# Editing a nanobody against a DUF2188 domain-containing protein

The target is a DUF2188 domain-containing protein: MEHEETYHGHRIIVTTLQQAEGDWTSQAELLDSGRRIPVAGGSDNRYQSEEEARQAALSMAAGAIDRARISRGKP

The starting nanobody, numbered sequentially along its chain: QVQLVESGGGLVQAGGSLRLSCAASGRTFSTYAMGWFRQAPGKEREFVAAIFLINGFTYYADSVKGRFTISRDNAKNTVYLQMNSLKPEDTAVYYCAAREPGRGSLRKPELYDYWGQGTQVTVSS

Folding the sequences together gives this model.
């Protein structure tokens, strides 16, 4: 399932998938000029619920955005 | 140096309430997950509650749902555990823990990188 969120003006697409064992994986992508750029997630990280998986990917993507914003524009 | 410091533990009668605090320092945790675990004598460390700090989404062990509430104050870099309707079975050392958010289930203590020293909670009948 896909959900879109905005964080500090960046569009994040979070995708969740239920595994055969019943647990969940997730990934996050930035939507940049019509392109999807992977920033978080993968099948190795498993969660007990879809919402937990979604929040984990969103949180990782937000961290990546924060690091890029801090680095950007520094002399 | 990252530090997590718990406070608020103590002795309380069954049915009573306590509020634990965990103050974090040494880095920004605003996109981390934080949680509470507990360990009674002779038992394994047990998941109690966790929270994603970015938007406050919370998760609880079934044994504490409806009685305990985890919350956060990101400006103070602090999480709280409000414990109501306490039972003797809640007696344990309570540990605050923190991790990066995307490492898998929040219920697994082995996925947490930072731990406090613990605070004792004792619930008498």
């Amino acid at each position: 399932m896909e959900h879109e969120e905005t964080y500090h003006g960046h569009r994040i697409i979070v995708t969740t998938l239920q595994q055969a064992e019943g647990d969940w994986t997730s990934q996050a992508e930035l939507l940049d000029s019509g392109r999807r750029i992977p920033v978080a997630g993968g099948s190795d990280n498993r969660y007990q619920s879809e919402e937990e998986a979604r929040q984990a990917a969103l949180s990782m993507a937000a961290g990546a955005i924060d690091r890029a914003r801090i680095s950007r524009g520094k002399p | 140096q990252v530090q997590l410091v718990e406070s608020g533990g103590g002795l309380v009668q069954a049915g009573g309430s306590l509020r634990l605090s965990c103050a974090a320092s040494g880095r920004t945790f605003s996109t981390y997950a934080m949680g509470w675990f507990r360990q009674a004598p002779g038992k394994e460390r047990e998941f109690v509650a966790a929270i994603f700090l970015i938007n406050g989404f919370t998760y609880y062990a079934d044994s504490v749902k409806g009685r305990f509430t985890i919350s956060r104050d990101n400006a103070k870099n602090t999480v709280y555990l409000q414990m109501n309707s306490l039972k003797p079975e809640d007696t344990a050392v309570y540990y605050c823990a923190a991790r990066e958010p995307g490492r898998g289930s929040l219920r697994k203590p082995e996925l947490y990188d930072y731990w406090g020293q613990g605070t004792q909670v004792t619930v008498s009948s």

Every structure and outcome here is a computed prediction, with no binding measured.

## Step 1: Y59F

Would the Y59F variant bind more weakly than the starting design, or more strongly? More strongly, the prediction says, and it becomes the baseline, the design that further edits build on.

In the binder's CDR2 loop, Tyr59 rests against the target's Glu52. Phe59 keeps that contact and also reaches the neighboring Glu51. Losing the hydroxyl may let the ring settle better along the carbon stems of these glutamates.

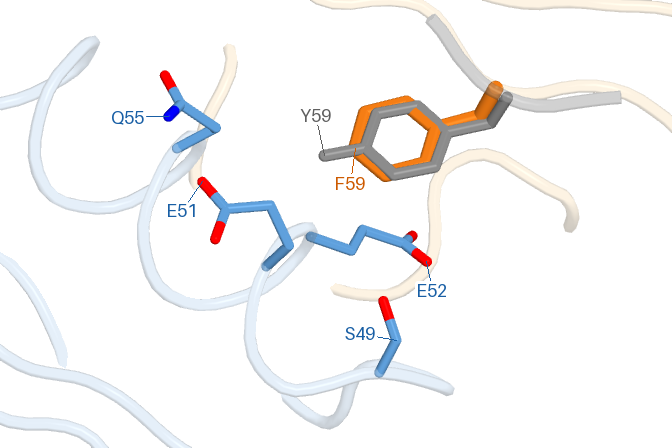
Y59F, with the old side chain in gray, the new one in orange, and target residues Ser49, Glu51, Glu52 and Gln55 in blue. Each close-up shows one of several predicted models, with close polar atoms joined by dashes; the text goes by what most predictions agree on, which may be fewer bonds.

## Step 2: N55S/F57K

Is N55S/F57K better than the baseline, worse, or a tie? It is predicted to be better, and both CDR2 edits carry forward.

The binder's Ser55 hydrogen-bonds to the target's Gln55, as asparagine did, and its Lys57 takes over phenylalanine's contacts with target Glu51 and Gln55. A positive charge plausibly suits this acidic stretch of helix, but the gain cannot be assigned to either edit alone.

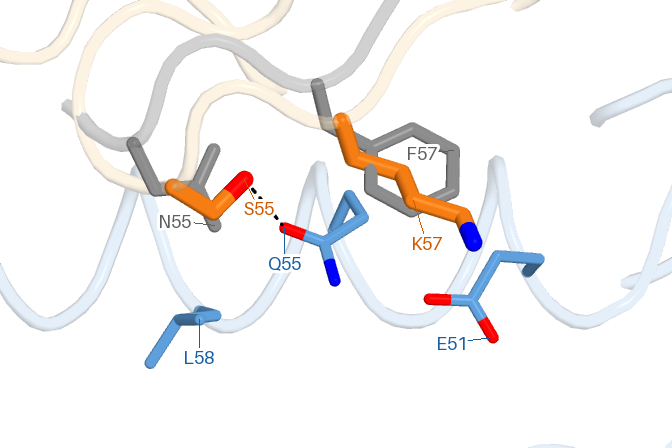
N55S/F57K beside the target's Glu51, Gln55 and Leu58.

## Step 3: M34V

Will the target be bound less tightly after M34V? No, the predicted grip is about equal, so the baseline keeps Met34.

Neither methionine nor valine makes lasting contact with the target from this CDR1 position, which may be why the swap matters so little.

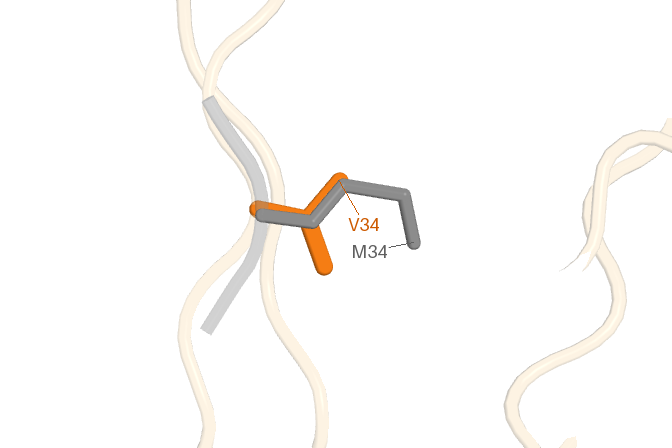
M34V, with no target residue near enough to draw.

## Step 4: L106V

Would L106V weaken binding or strengthen it? Weaken it, according to the prediction, and the baseline stands.

With either side chain, this CDR3 residue touches the target's Glu52 and hydrogen-bonds to it through the backbone. The losses are nearby: backbone hydrogen bonds from binder Gly102 to target Tyr47 and from binder Ser105 to target Arg46. Valine branches close to the backbone and may bend the loop differently.

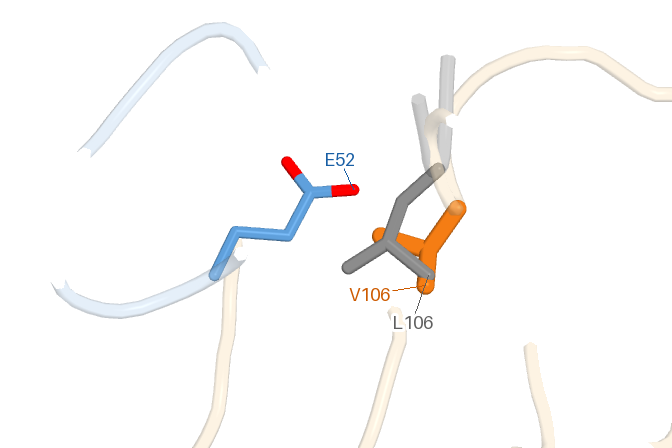
L106V next to the target's Glu52.

## Step 5: L106M

Better, worse or a tie for L106M? The computed result is worse, so Leu106 stays in the binder.

Methionine preserves both the packing and the backbone hydrogen bond with the target's Glu52. The contacts do not explain the drop.

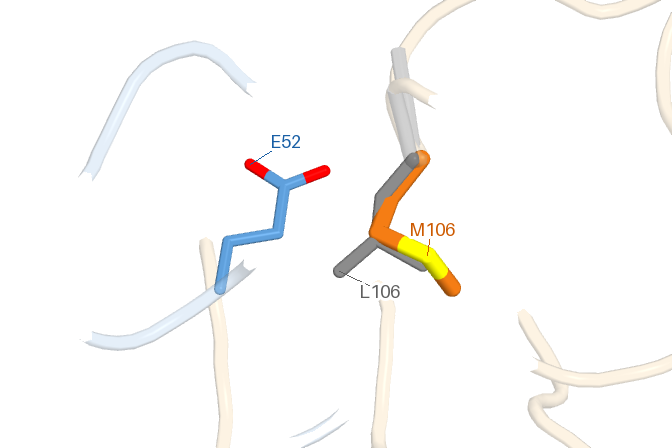
L106M next to the target's Glu52.

## Step 6: I54P

Does I54P loosen the hold on the target? Yes, predicted binding is far weaker, and the edit is dropped.

The binder's Ile54, in CDR2, nestles against the target's Tyr7, Ser59 and Ala62. With proline, the nanobody cannot be placed reliably, so there are no new contacts to read. Proline restricts the backbone and removes its amide hydrogen, which could distort the loop.

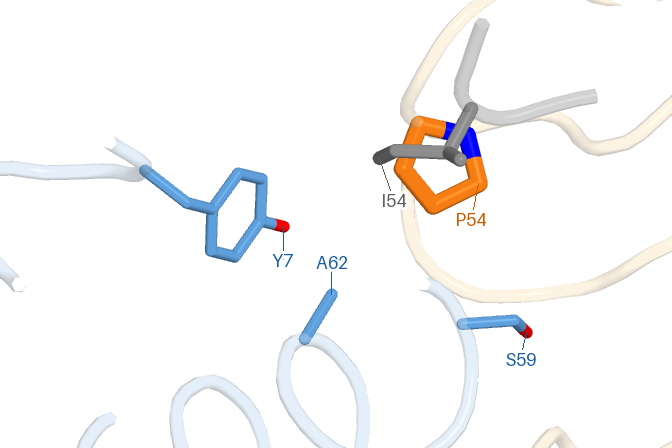
I54P with the target's Tyr7, Ser59 and Ala62.

## Step 7: I54V

Would the I54V variant be a weaker binder than the baseline, or a stronger one? Stronger, as modelled, and Val54 joins the baseline.

Valine meets the same target residues as isoleucine: Tyr7, Ser59 and Ala62. It keeps the branched, hydrophobic character with one carbon fewer and perhaps fits more comfortably, though the contacts alone do not show why.

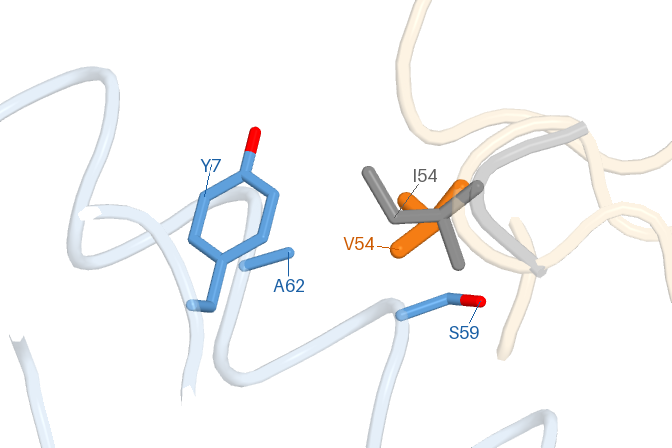
I54V with the target's Tyr7, Ser59 and Ala62.

## Step 8: L106V

With Val54 now in the binder, is L106V better, worse or a tie? The prediction is again worse, and the baseline is unchanged.

The binder's Val106 keeps its backbone hydrogen bond to target Glu52 but no longer packs against it. Binder Gly104 and Ser105 lose their backbone bonds to target Tyr47 and Arg46, respectively. A new hydrogen bond from binder Ser30 to target Asp66 and contact between binder Phe52 and target Glu52 apparently fail to compensate.

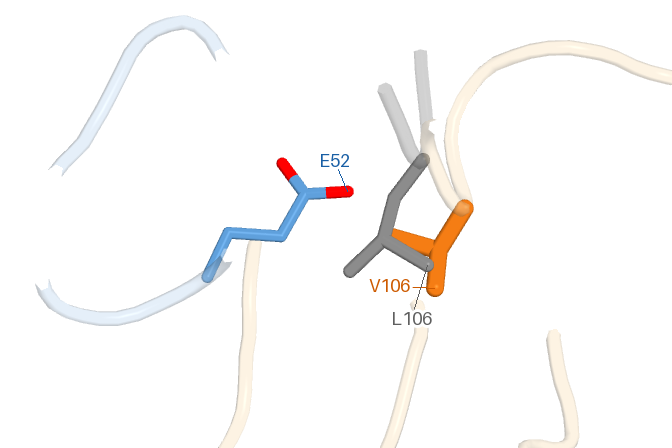
L106V and the target's Glu52.

## Step 9: F29L/R99Q/L106V

Will the target be held less tightly after F29L/R99Q/L106V? No, it is expected to be held more tightly, and all three edits enter the baseline.

Binder positions 29 (CDR1) and 99 (CDR3) have no persistent target contact before or after, while Val106 retains leucine's packing and backbone bond with target Glu52. CDR3 gives up its backbone bonds to target Arg46 and Tyr47. In exchange, binder Ser105 hydrogen-bonds to target Glu52, binder Phe52 gains contact with that glutamate, and binder Phe59 reaches target Gln55.

Since L106V alone fares worse, one or both of its companions may reshape the loops to accommodate it. Their separate contributions are unknown.

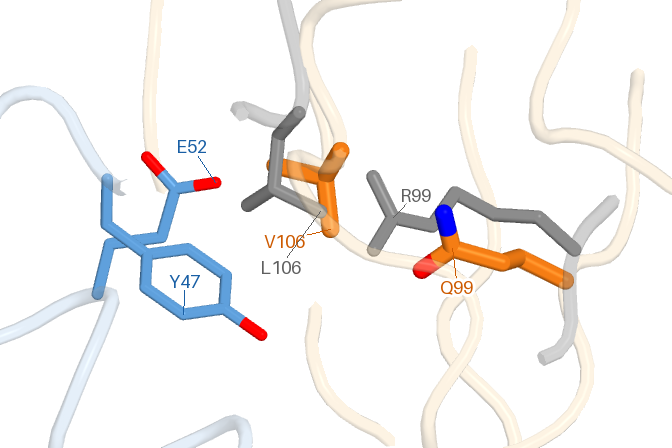
R99Q and L106V with the target's Tyr47 and Glu52.

## Step 10: V54P/F59Y/G102A

Where does V54P/F59Y/G102A land: better, worse or level? Far worse in the prediction, and none of it is kept.

In the baseline, Val54 touches target Tyr7, Leu58 and Ser59, Phe59 lies along target Glu51, Glu52 and Gln55, and the Gly102 backbone bonds to target Asn45. The variant yields no trustworthy bound arrangement. Proline is the natural suspect after step 6, but undoing Y59F and stiffening CDR3 with alanine could also contribute.

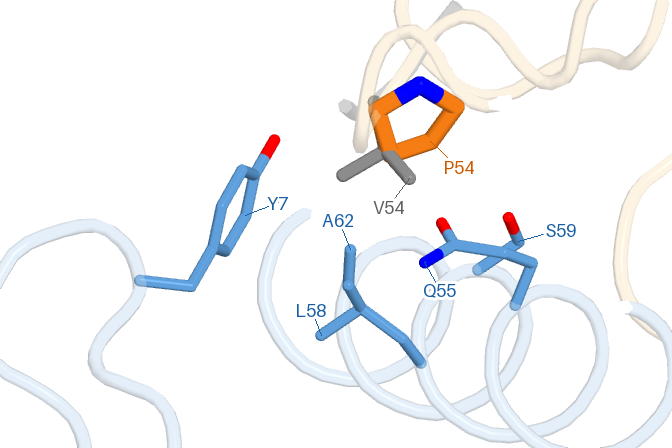
V54P laid onto the earlier design's pose, with the target's Tyr7, Gln55, Leu58, Ser59 and Ala62.

## Step 11: T31S

Would T31S make binding weaker or stronger? Probably neither: the predictions are roughly equal, and the baseline keeps Thr31.

This CDR1 threonine sits against the target's Ala62 and Gly63. Serine, lacking the methyl group, touches only the alanine, so the glycine contact seems to add little.

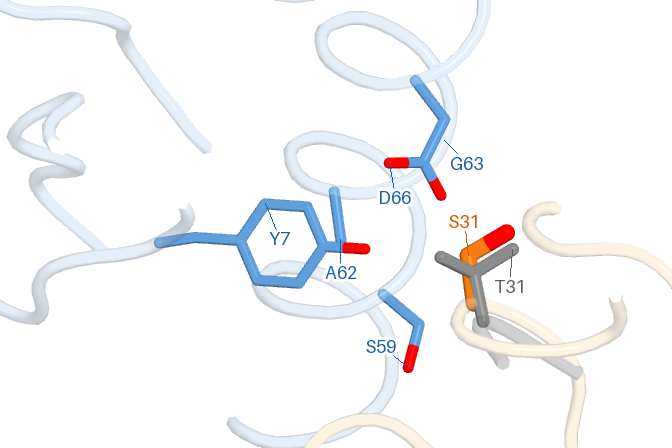
T31S among the target's Tyr7, Ser59, Ala62, Gly63 and Asp66.

## Step 12: S30Y/S105G

Is the target bound less tightly after S30Y/S105G? Yes, far less tightly as modelled, and both edits are discarded.

The binder's Ser30 only grazes target Tyr7 and Asp66, whereas the bulkier tyrosine leans on target Ile70. In CDR3, Gly105 loses serine's hydrogen bond to target Glu52 and merely brushes target Tyr47. The nanobody shifts: its Tyr32 meets target Ser59 and Ala62, its Thr31 leaves target Ala62 and Gly63, and its Phe52 leaves target Glu52. The added bulk, the lost bond or both could be responsible.

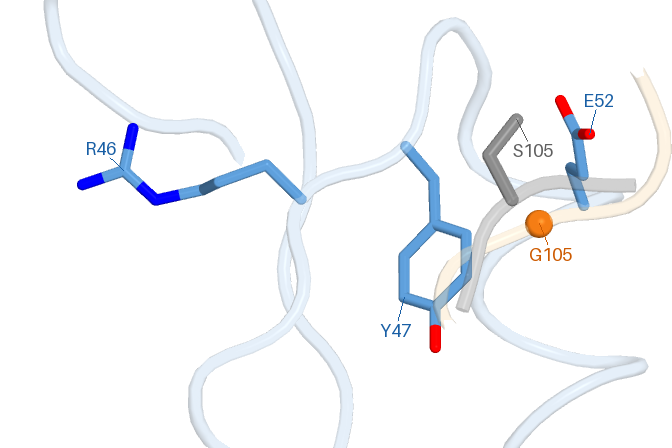
S105G with the target's Arg46, Tyr47 and Glu52.

## Step 13: V54L

Does V54L count as better, worse or a tie? It is a predicted tie, so the binder keeps Val54.

Leucine holds on to target Tyr7 but loses valine's contacts with target Leu58 and Ser59, and binder Phe59 parts from target Gln55. Hydrophobic contact with the tyrosine may be what matters most here. Leucine is as large as isoleucine, so size alone is unlikely to explain valine's earlier gain.

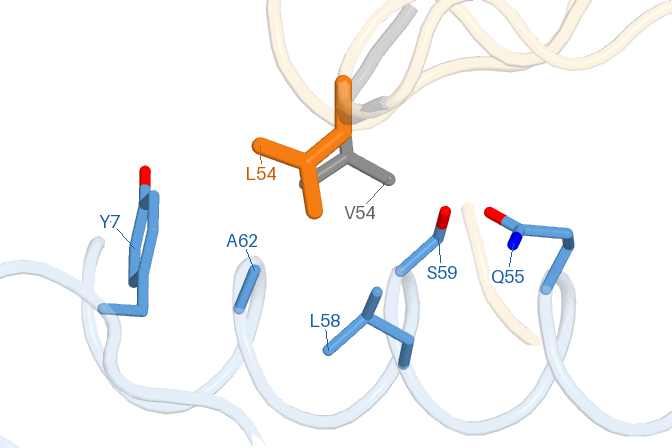
V54L with the target's Tyr7, Gln55, Leu58, Ser59 and Ala62.

## Step 14: K57H

Would the K57H variant bind more weakly or more strongly? Predicted binding is about the same, and Lys57 remains in the baseline.

Histidine lies against the target's Glu51 and Gln55, like lysine, and adds hydrogen bonds to both. Such bonds compete with water, and histidine is mostly uncharged, so the trade may simply cancel out.

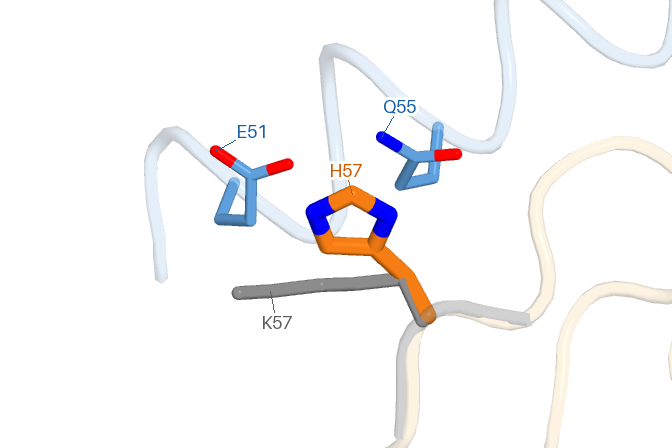
K57H beside the target's Glu51 and Gln55.

## Step 15: T31E/F52Y

Will T31E/F52Y leave the target less tightly bound? Yes, the predicted loss is large, and the baseline stays.

The binder's Glu31 still touches target Ala62 and Gly63, but brings a negative charge close to target Asp66. In CDR2, Tyr52 keeps phenylalanine's contacts with target Gln55 and Ala56 while trading target Glu52 for Ser59. Binder Val54 also loses touch with target Ser59, as does binder Val106 with target Glu52. Charge repulsion and an awkward hydroxyl are both plausible causes, and neither is tested alone.

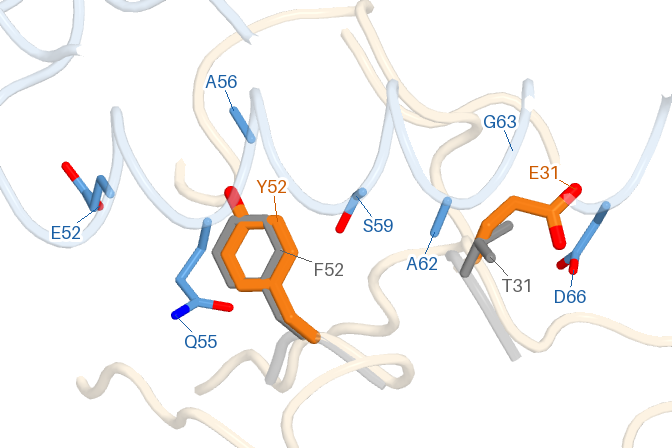
T31E/F52Y along the target's Glu52, Gln55, Ala56, Ser59, Ala62, Gly63 and Asp66.

## Step 16: F52M/S105E

Is F52M/S105E better, worse or a tie? It is computed to be far worse and is not carried forward.

The baseline's Phe52 covers target Glu52, Gln55 and Ala56, and its Ser105 hydrogen-bonds to that same glutamate. No dependable complex emerges for the variant, so any explanation is tentative. Methionine lacks the flat ring, and the new glutamate could repel the target's Glu52.

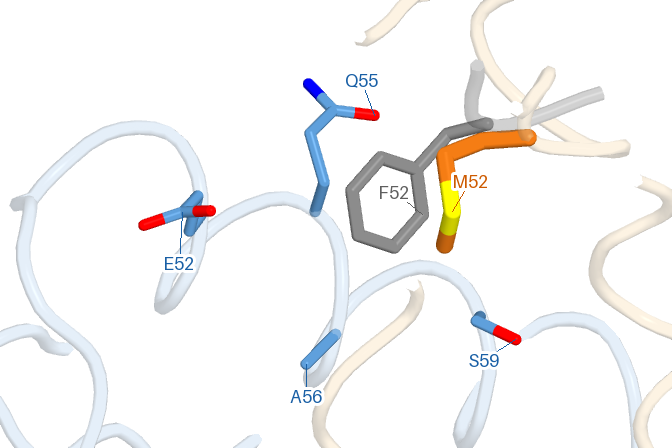
F52M with the target's Glu52, Gln55, Ala56 and Ser59.

## F29L/I54V/N55S/F57K/Y59F/R99Q/L106V together

The best design is the baseline from step 9. It is predicted to bind far better than the starting nanobody, with a confidently modelled interface.

Its sequence is: QVQLVESGGGLVQAGGSLRLSCAASGRTLSTYAMGWFRQAPGKEREFVAAIFLVSGKTFYADSVKGRFTISRDNAKNTVYLQMNSLKPEDTAVYYCAAQEPGRGSVRKPELYDYWGQGTQVTVSS

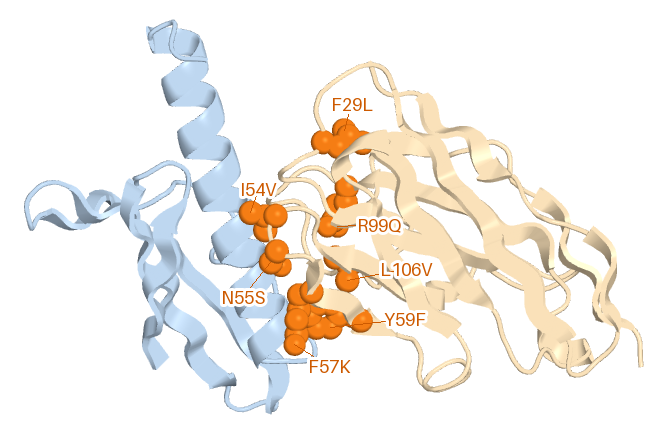
The final complex, with the target in pale blue, the binder in pale orange, and side chains that differ from the start as orange spheres.

## What this target wants from a binder

The predictions favor a binder that covers the target's helical face from Glu51 to Gly63. In CDR2, that means phenylalanine at 52 and 59, and valine or leucine at 54 against target Tyr7. Binder Ser55 and Lys57 are favored as a pair, with histidine an equal option at 57. In CDR1, a small threonine or serine suits position 31.

In the final CDR3, Pro101 rests on target Ser59 and Met60, and the Gly102 backbone bonds to target Asn45. Binder Ser105, Val106 and Arg107 converge on target Glu52, with the arginine forming a salt bridge there and a hydrogen bond to target Gln48. Valine at binder position 106 is favored only alongside F29L/R99Q. Without them, leucine does better than valine or methionine.

The predictions argue most directly against proline at binder position 54. With less certainty, because these edits come in pairs, they also disfavor acidic side chains near the target's Glu52 or Asp66, a bulky residue at binder position 30, and replacing the binder's Phe52 or Ser105.